# Designing an antibody Fv against a putative Se/S carrier protein

The target is a putative Se/S carrier protein-like domain-containing protein from a Fermentibacteria bacterium.

Target sequence, possibly one domain of the protein: MADHLYMIFKSMTHVLSAERTARKSGIFCRMVPIPREISTDCGMCISVKTQDGPAFLDAVKEKGLEPERVEEHEGSGPKSRCYYS

Starting heavy and light chains, each numbered sequentially: VH: DVQLQESGPSLVKPSQTLSLTCSVTGDSITSGYWSWIRKFPGNRLEYMGYVDLEGGTYYNPSLKSRISITRDTSKNQYYLDLNSVTTEDTATYYCANRILNYWGQGTLVTVSA VL: DIVLTQSPATLSVTPGNSVSLSCRASQSVSLLLHWYQQKSHESPRLLIKYASFPESGIPSRFRGRGRGTRFRLSINSVETEDFGMYFCQQSAGELYTFGGGTKLEIK

Every structure and effect on binding here is a computed estimate, not a measurement.

Design 1. The change is light S30W, in CDR-L1, where serine rests against target V70 and hydrogen-bonds to its backbone. This variant probably binds less strongly than the starting design, which stays. Tryptophan reaches target R69 and hydrogen-bonds to E71 but lets go of V70, suggesting that the small residue's backbone bond is worth more.

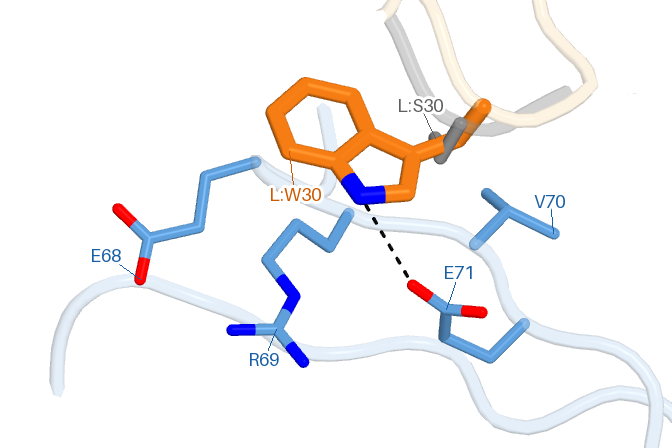
Light S30W, with the old side chain gray, the new one orange, and target E68, R69, V70 and E71 blue. The close-ups each come from a single predicted structure, whose polar contacts are dashed; the text follows the consensus of the predictions, so the two can differ.

Design 2. Heavy L53K, heavy R98K and light L32R replace residues that, respectively, touch target K63, form a salt bridge with E66 and lie against V70. So here's the deal: this variant is predicted to bind far worse, and is dropped. It has no reliable pose to inspect, though positive charges beside a lysine and a hydrophobic valine are plausible problems.

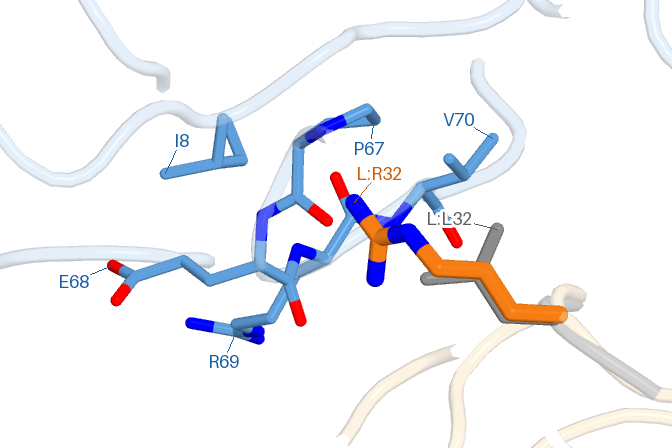
Light L32R, overlaid on the earlier pose, with target I8, P67, E68, R69 and V70.

Design 3. Next come heavy G32K, heavy I99V and light E94K. The glycine grazes target E62, the CDR-H3 isoleucine sits on the helix at target D58, K61 and E62, and the glutamate has no lasting contact. The predicted call: better, so all three carry forward. Heavy K32 now leans on target E62, heavy V99 keeps target K61, and light K94 finds no partner. Extra positive charge may suit this acidic surface, but no single change can take the credit.

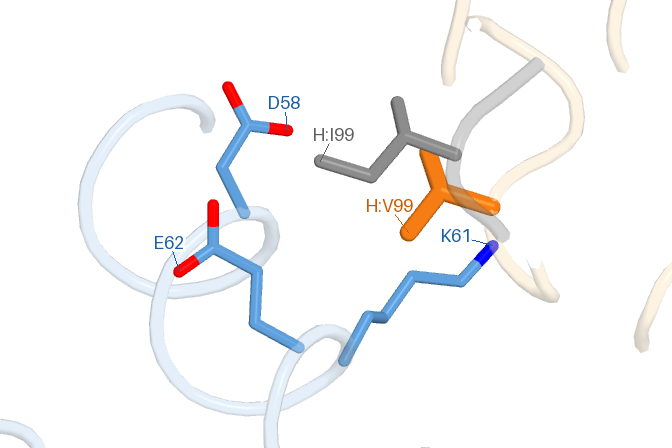
Heavy I99V with target D58, K61 and E62.

Design 4. The light chain takes L31F, Y50W and S91T. The leucine pairs backbones with target V70 and touches E72, the tyrosine rests on target L57, and the serine brushes target K61 and E66. Modeling suggests a large loss of affinity against the best design so far. The pose is too uncertain to explain it, although the larger side chains could crowd the interface.

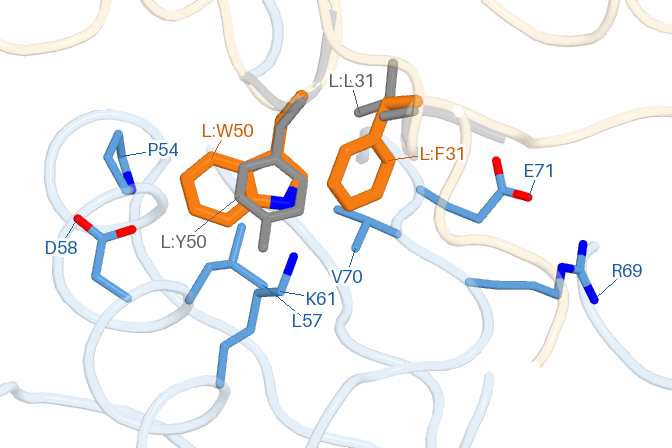
Light L31F and Y50W, overlaid on the earlier pose, with target P54, L57, D58, K61, R69, V70 and E71.

Design 5. Heavy L53F, light L32K and light A92Q alter contacts with target K63, V70 and, faintly, E68. Predicted affinity sinks far below design 3. Light K32 hydrogen-bonds to the backbone of target P67 and E68, but the other new residues only skim the surface, light S30 leaves target R69, and light Y96 stops packing against target E66. The new bonds apparently cannot repay the lost packing.

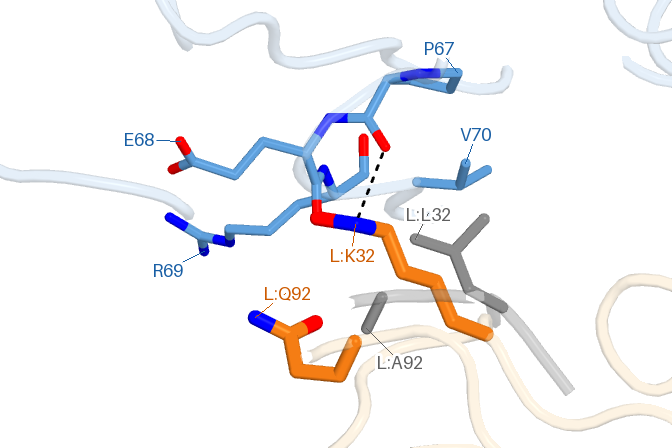
Light L32K and A92Q with target P67, E68, R69 and V70.

Design 6. Light Y50M replaces the CDR-L2 tyrosine lying against target L57. This variant is expected to bind more strongly and becomes the best design so far. Methionine covers target G53, P54 and L57. Nearby, light L32 reaches target L57, light K49 reaches target P54, and light H34 hydrogen-bonds to target K61. A flexible hydrophobic chain probably follows this helix better than a rigid ring, letting its neighbors settle in.

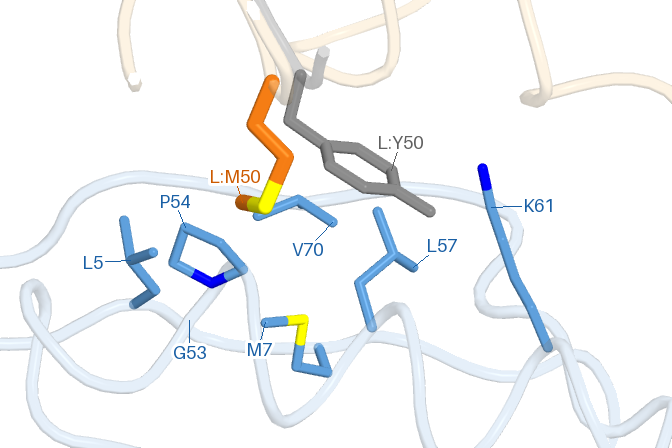
Light Y50M with target L5, M7, G53, P54, L57, K61 and V70.

Design 7. The changes are heavy Y33E, heavy V99K and light H34Q. The tyrosine pairs backbones with target E62 and covers K63 and G64, the valine now spans target D58, K61 and E62, and the histidine bonds to target K61. The upshot is far worse predicted binding, so design 6 stays. No dependable pose emerges, but putting charges where uncharged side chains packed may be costly.

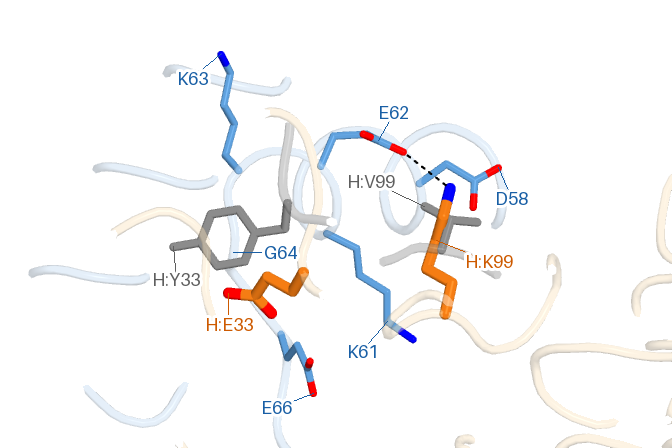
Heavy V99K and Y33E, overlaid on the earlier pose, with target D58, K61, E62, K63, G64 and E66.

Design 8. Heavy S31W and light F53I replace a serine with a backbone hydrogen bond to target K63 and a ring resting on target M1, T50 and P54. The predicted call: far worse than design 6. The backbone bond survives, but isoleucine reaches only target P54, and contacts elsewhere with target K61, E62 and E72 disappear. Losing the broad ring is a likely cause, though tryptophan may contribute.

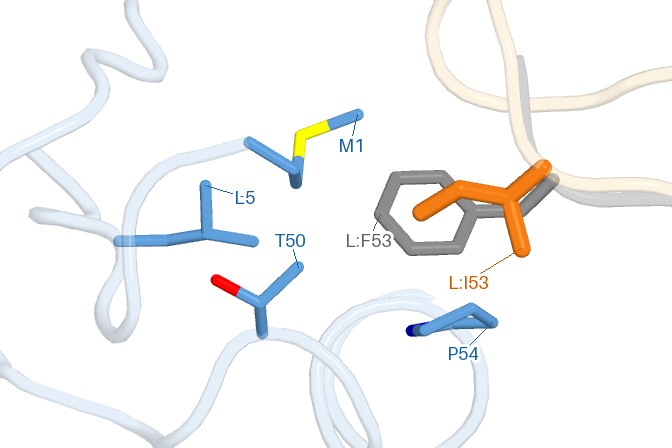
Light F53I with target M1, L5, T50 and P54.

Design 9. Heavy T57A and light S52R change two residues without consistent target contacts. Modeling suggests the binder gains affinity, and both changes are kept. Arginine forms a salt bridge with target E72, while alanine stays out of contact. Light L31 regains its backbone bond with target V70, and light H34 loses its bond to target K61. The new charge pair is the likeliest explanation, although it is not tested alone.

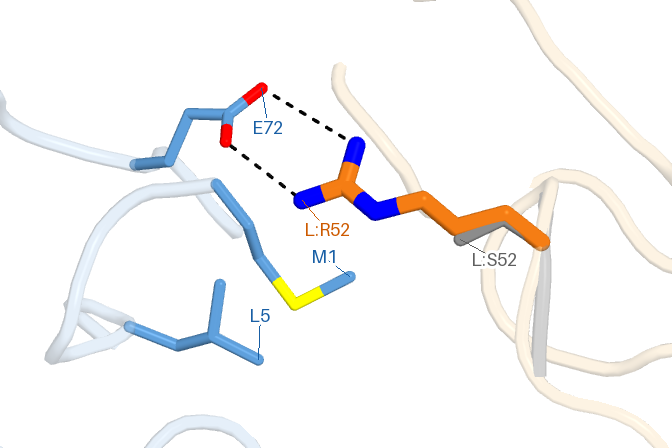
Light S52R with target M1, L5 and E72.

Design 10. Heavy L53S joins light S30F and L31I. The heavy leucine touches target K63, while both light residues hydrogen-bond to the backbone of target V70. Expected affinity falls below design 9. Serine loses target K63, phenylalanine touches only target R69, and isoleucine merely rests on target V70. Both hydrogen bonds are gone, which probably loosens the hold on this strand.

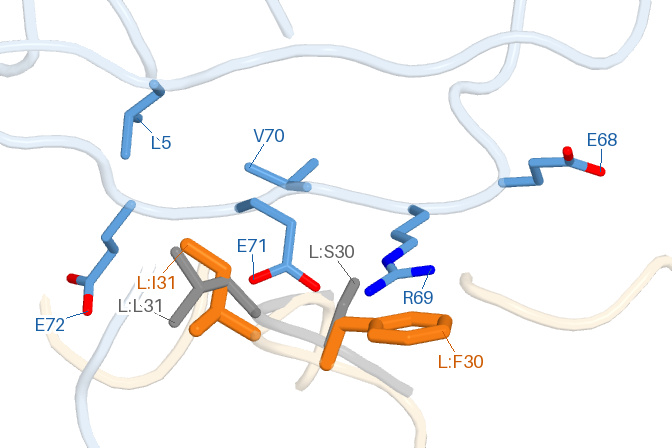
Light S30F and L31I with target L5, E68, R69, V70, E71 and E72.

Design 11. Heavy Y33Q and light K49G replace the ring over target K63 and G64 and a framework lysine that touches target P54 and pairs with D58. In the prediction, this variant binds less strongly than design 9. Glutamine only grazes the target, without the backbone bond to E62, and glycine makes no steady contact. Heavy S31, R98 and V99 also lose contacts. Either change could be responsible.

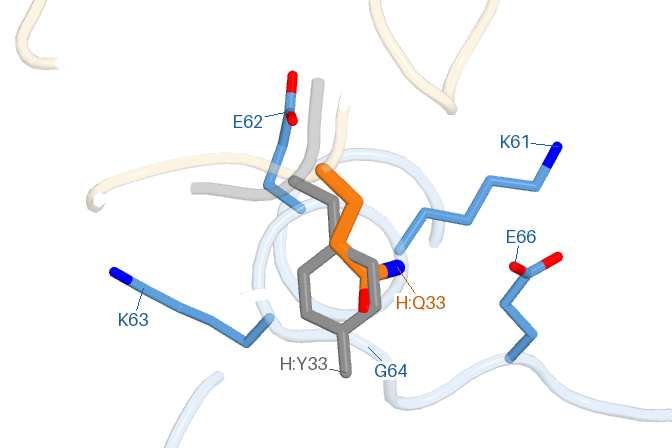
Heavy Y33Q with target K61, E62, K63, G64 and E66.

Design 12. Heavy Y33Q and light K49V revisit those positions, joined by light Y96T, where tyrosine hydrogen-bonds to target E66. Here's the deal: modeled binding is worse, and design 9 stays. Glutamine and valine make only glancing contact, threonine makes no lasting one, and light S91 loses its hydrogen bond to target K61. The shorter side chains seem unable to replace the lost rings and salt bridge.

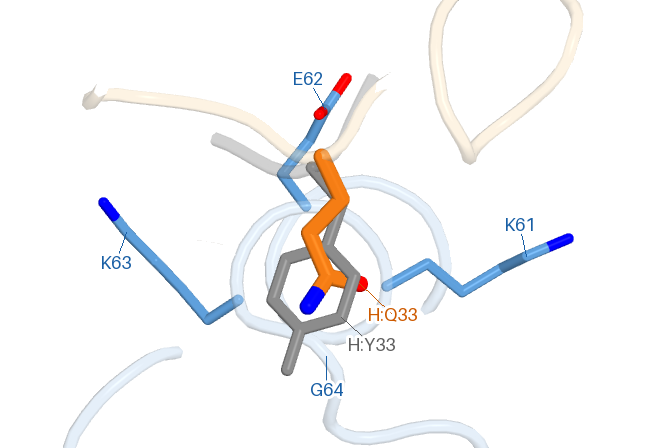
Heavy Y33Q with target K61, E62, K63 and G64.

Design 13. Heavy L53I reshapes the CDR-H2 residue touching target K63. The predicted call: no real difference, so leucine stays. Isoleucine loses that contact and heavy V99 slips off target K61, while heavy K32 gains a salt bridge with target E62. These shifts may cancel, or the leucine contact may matter little.

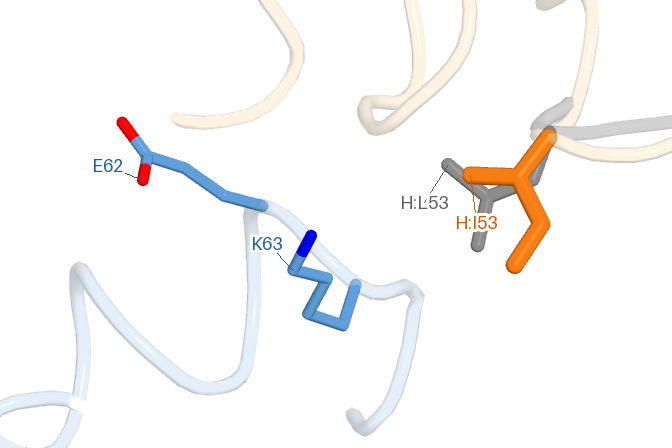
Heavy L53I with target E62 and K63.

Design 14. The changes are heavy Y33F, heavy R98M and light L32P. The tyrosine covers target K63 and G64, the arginine touches target K61 and pairs with E66, and the leucine nestles among target L57 and P67 through V70. Modeling suggests a loss of affinity against design 9. Phenylalanine preserves the tyrosine's contacts, but methionine loses the salt bridge, proline keeps only target V70, and light L31 loses its backbone bond. Methionine and proline are therefore the likelier causes.

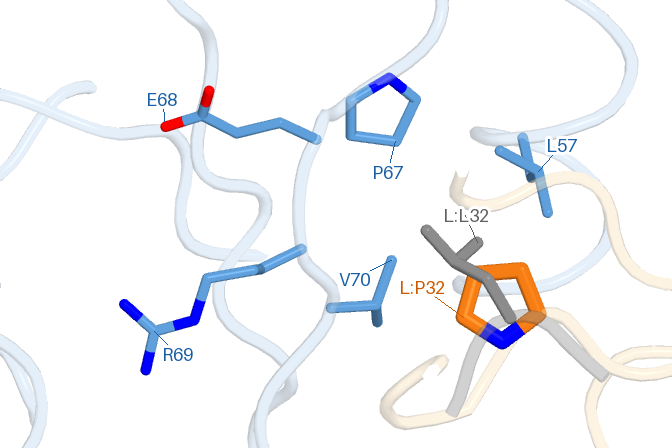
Light L32P with target L57, P67, E68, R69 and V70.

Design 15. Heavy K32G and light R52S restore two starting residues, replacing the lysine on target E62 and the arginine paired with target E72. Predicted affinity drops far below the best design so far. The salt bridge vanishes, the pose shifts, and heavy Y33, R98 and V99 lose contacts at target K61 and E62. One or both positive residues probably help position the whole binder.

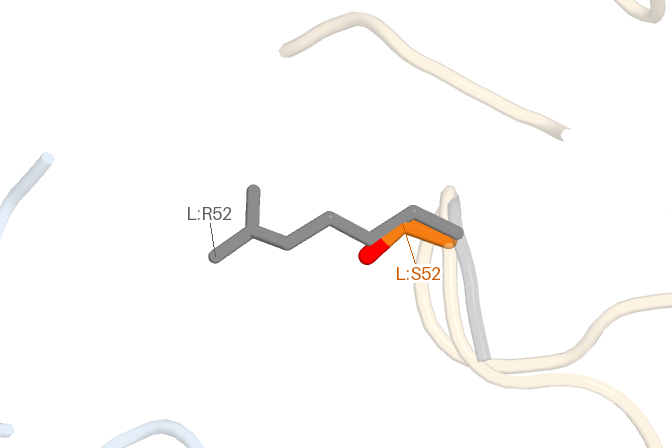
Light R52S, with the old binder overlaid on the new pose and no target residue close enough to draw.

Design 16. Heavy S31L, light L31M and light F53I replace, respectively, residues bonded through backbone to target K63 and V70 and the ring now on target L5, T50 and P54. This variant is expected to bind much less strongly than design 9. Heavy L31 keeps its bond. Methionine adds target L5 and E72 but loses the backbone pairing, and isoleucine again reaches only target P54. Those losses seem to outweigh the gains, even a salt bridge from heavy K32 to target E62.

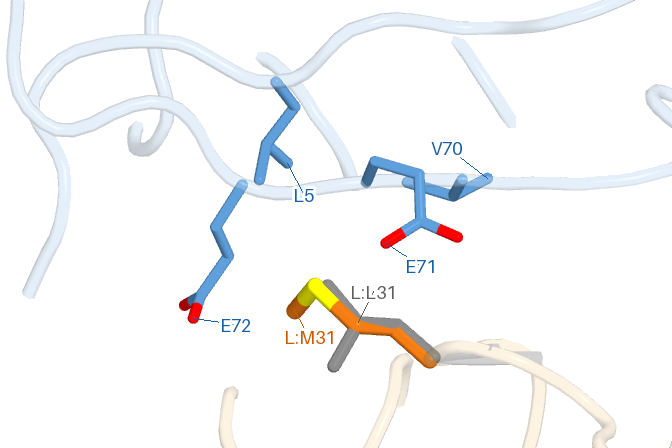
Light L31M with target L5, V70, E71 and E72.

Design 17. Light R52L and F53L replace the arginine paired with target E72 and the ring on target L5, T50 and P54. The upshot is far worse predicted binding, so neither is kept. Both leucines touch target M1, and light L53 still reaches target T50 and P54. With much of the packing preserved, the missing salt bridge is a plausible cause, though the ring may matter too.

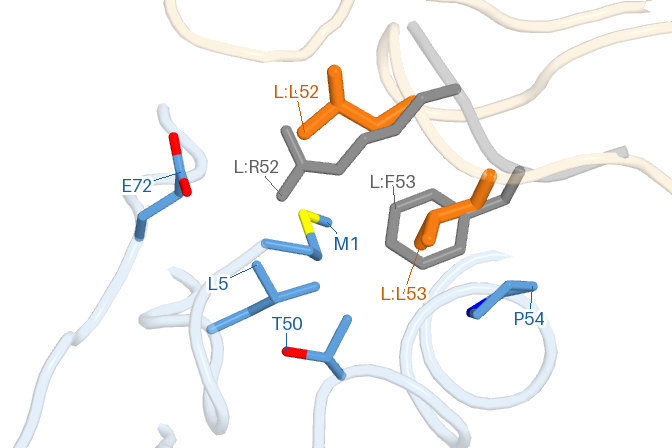
Light F53L and R52L with target M1, L5, T50, P54 and E72.

The best overall is design 9, predicted to bind far better than the start and with a confidently modeled interface. It carries heavy G32K, T57A and I99V, and light Y50M, S52R and E94K.

Final sequences: VH: DVQLQESGPSLVKPSQTLSLTCSVTGDSITSKYWSWIRKFPGNRLEYMGYVDLEGGAYYNPSLKSRISITRDTSKNQYYLDLNSVTTEDTATYYCANRVLNYWGQGTLVTVSA VL: DIVLTQSPATLSVTPGNSVSLSCRASQSVSLLLHWYQQKSHESPRLLIKMARFPESGIPSRFRGRGRGTRFRLSINSVETEDFGMYFCQQSAGKLYTFGGGTKLEIK

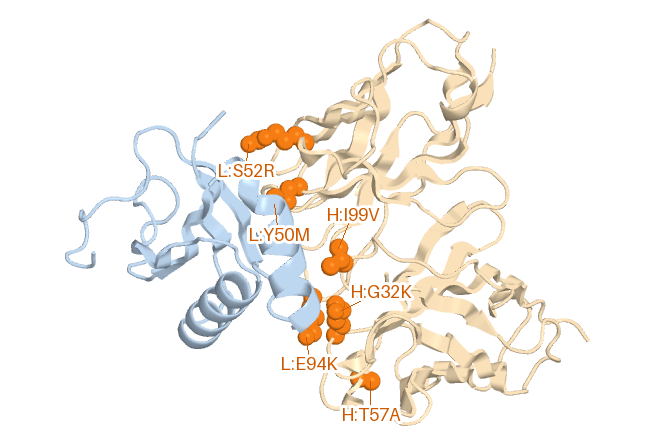
The final complex, with the target pale blue, the binder pale orange and side chains that differ from the start as orange spheres.

For this target, the predictions favor positive side chains facing its acidic residues: light R52 and R67 at target E72, light K49 at target D58, heavy K32 at target E62 and heavy R98 at target E66. Around target P54 and L57, they favor flexible, hydrophobic methionine at light 50 and an aromatic ring at light 53. Farther along, they favor compact valine at heavy 99, a ring at heavy 33 over target K63 and G64, and tyrosine at light 96 to hydrogen-bond with target E66. At target V70, they favor backbone hydrogen bonds from light S30 and L31, with light L32 packing alongside.

The predictions argue against bulky rings at light 30, charge or proline at light 32, aliphatic replacements at light 53, and giving up the salt bridges. Most of these lessons come from combined changes, so the firmest are the ones tested alone: serine over tryptophan at light 30, methionine over tyrosine at light 50, and little preference between leucine and isoleucine at heavy 53.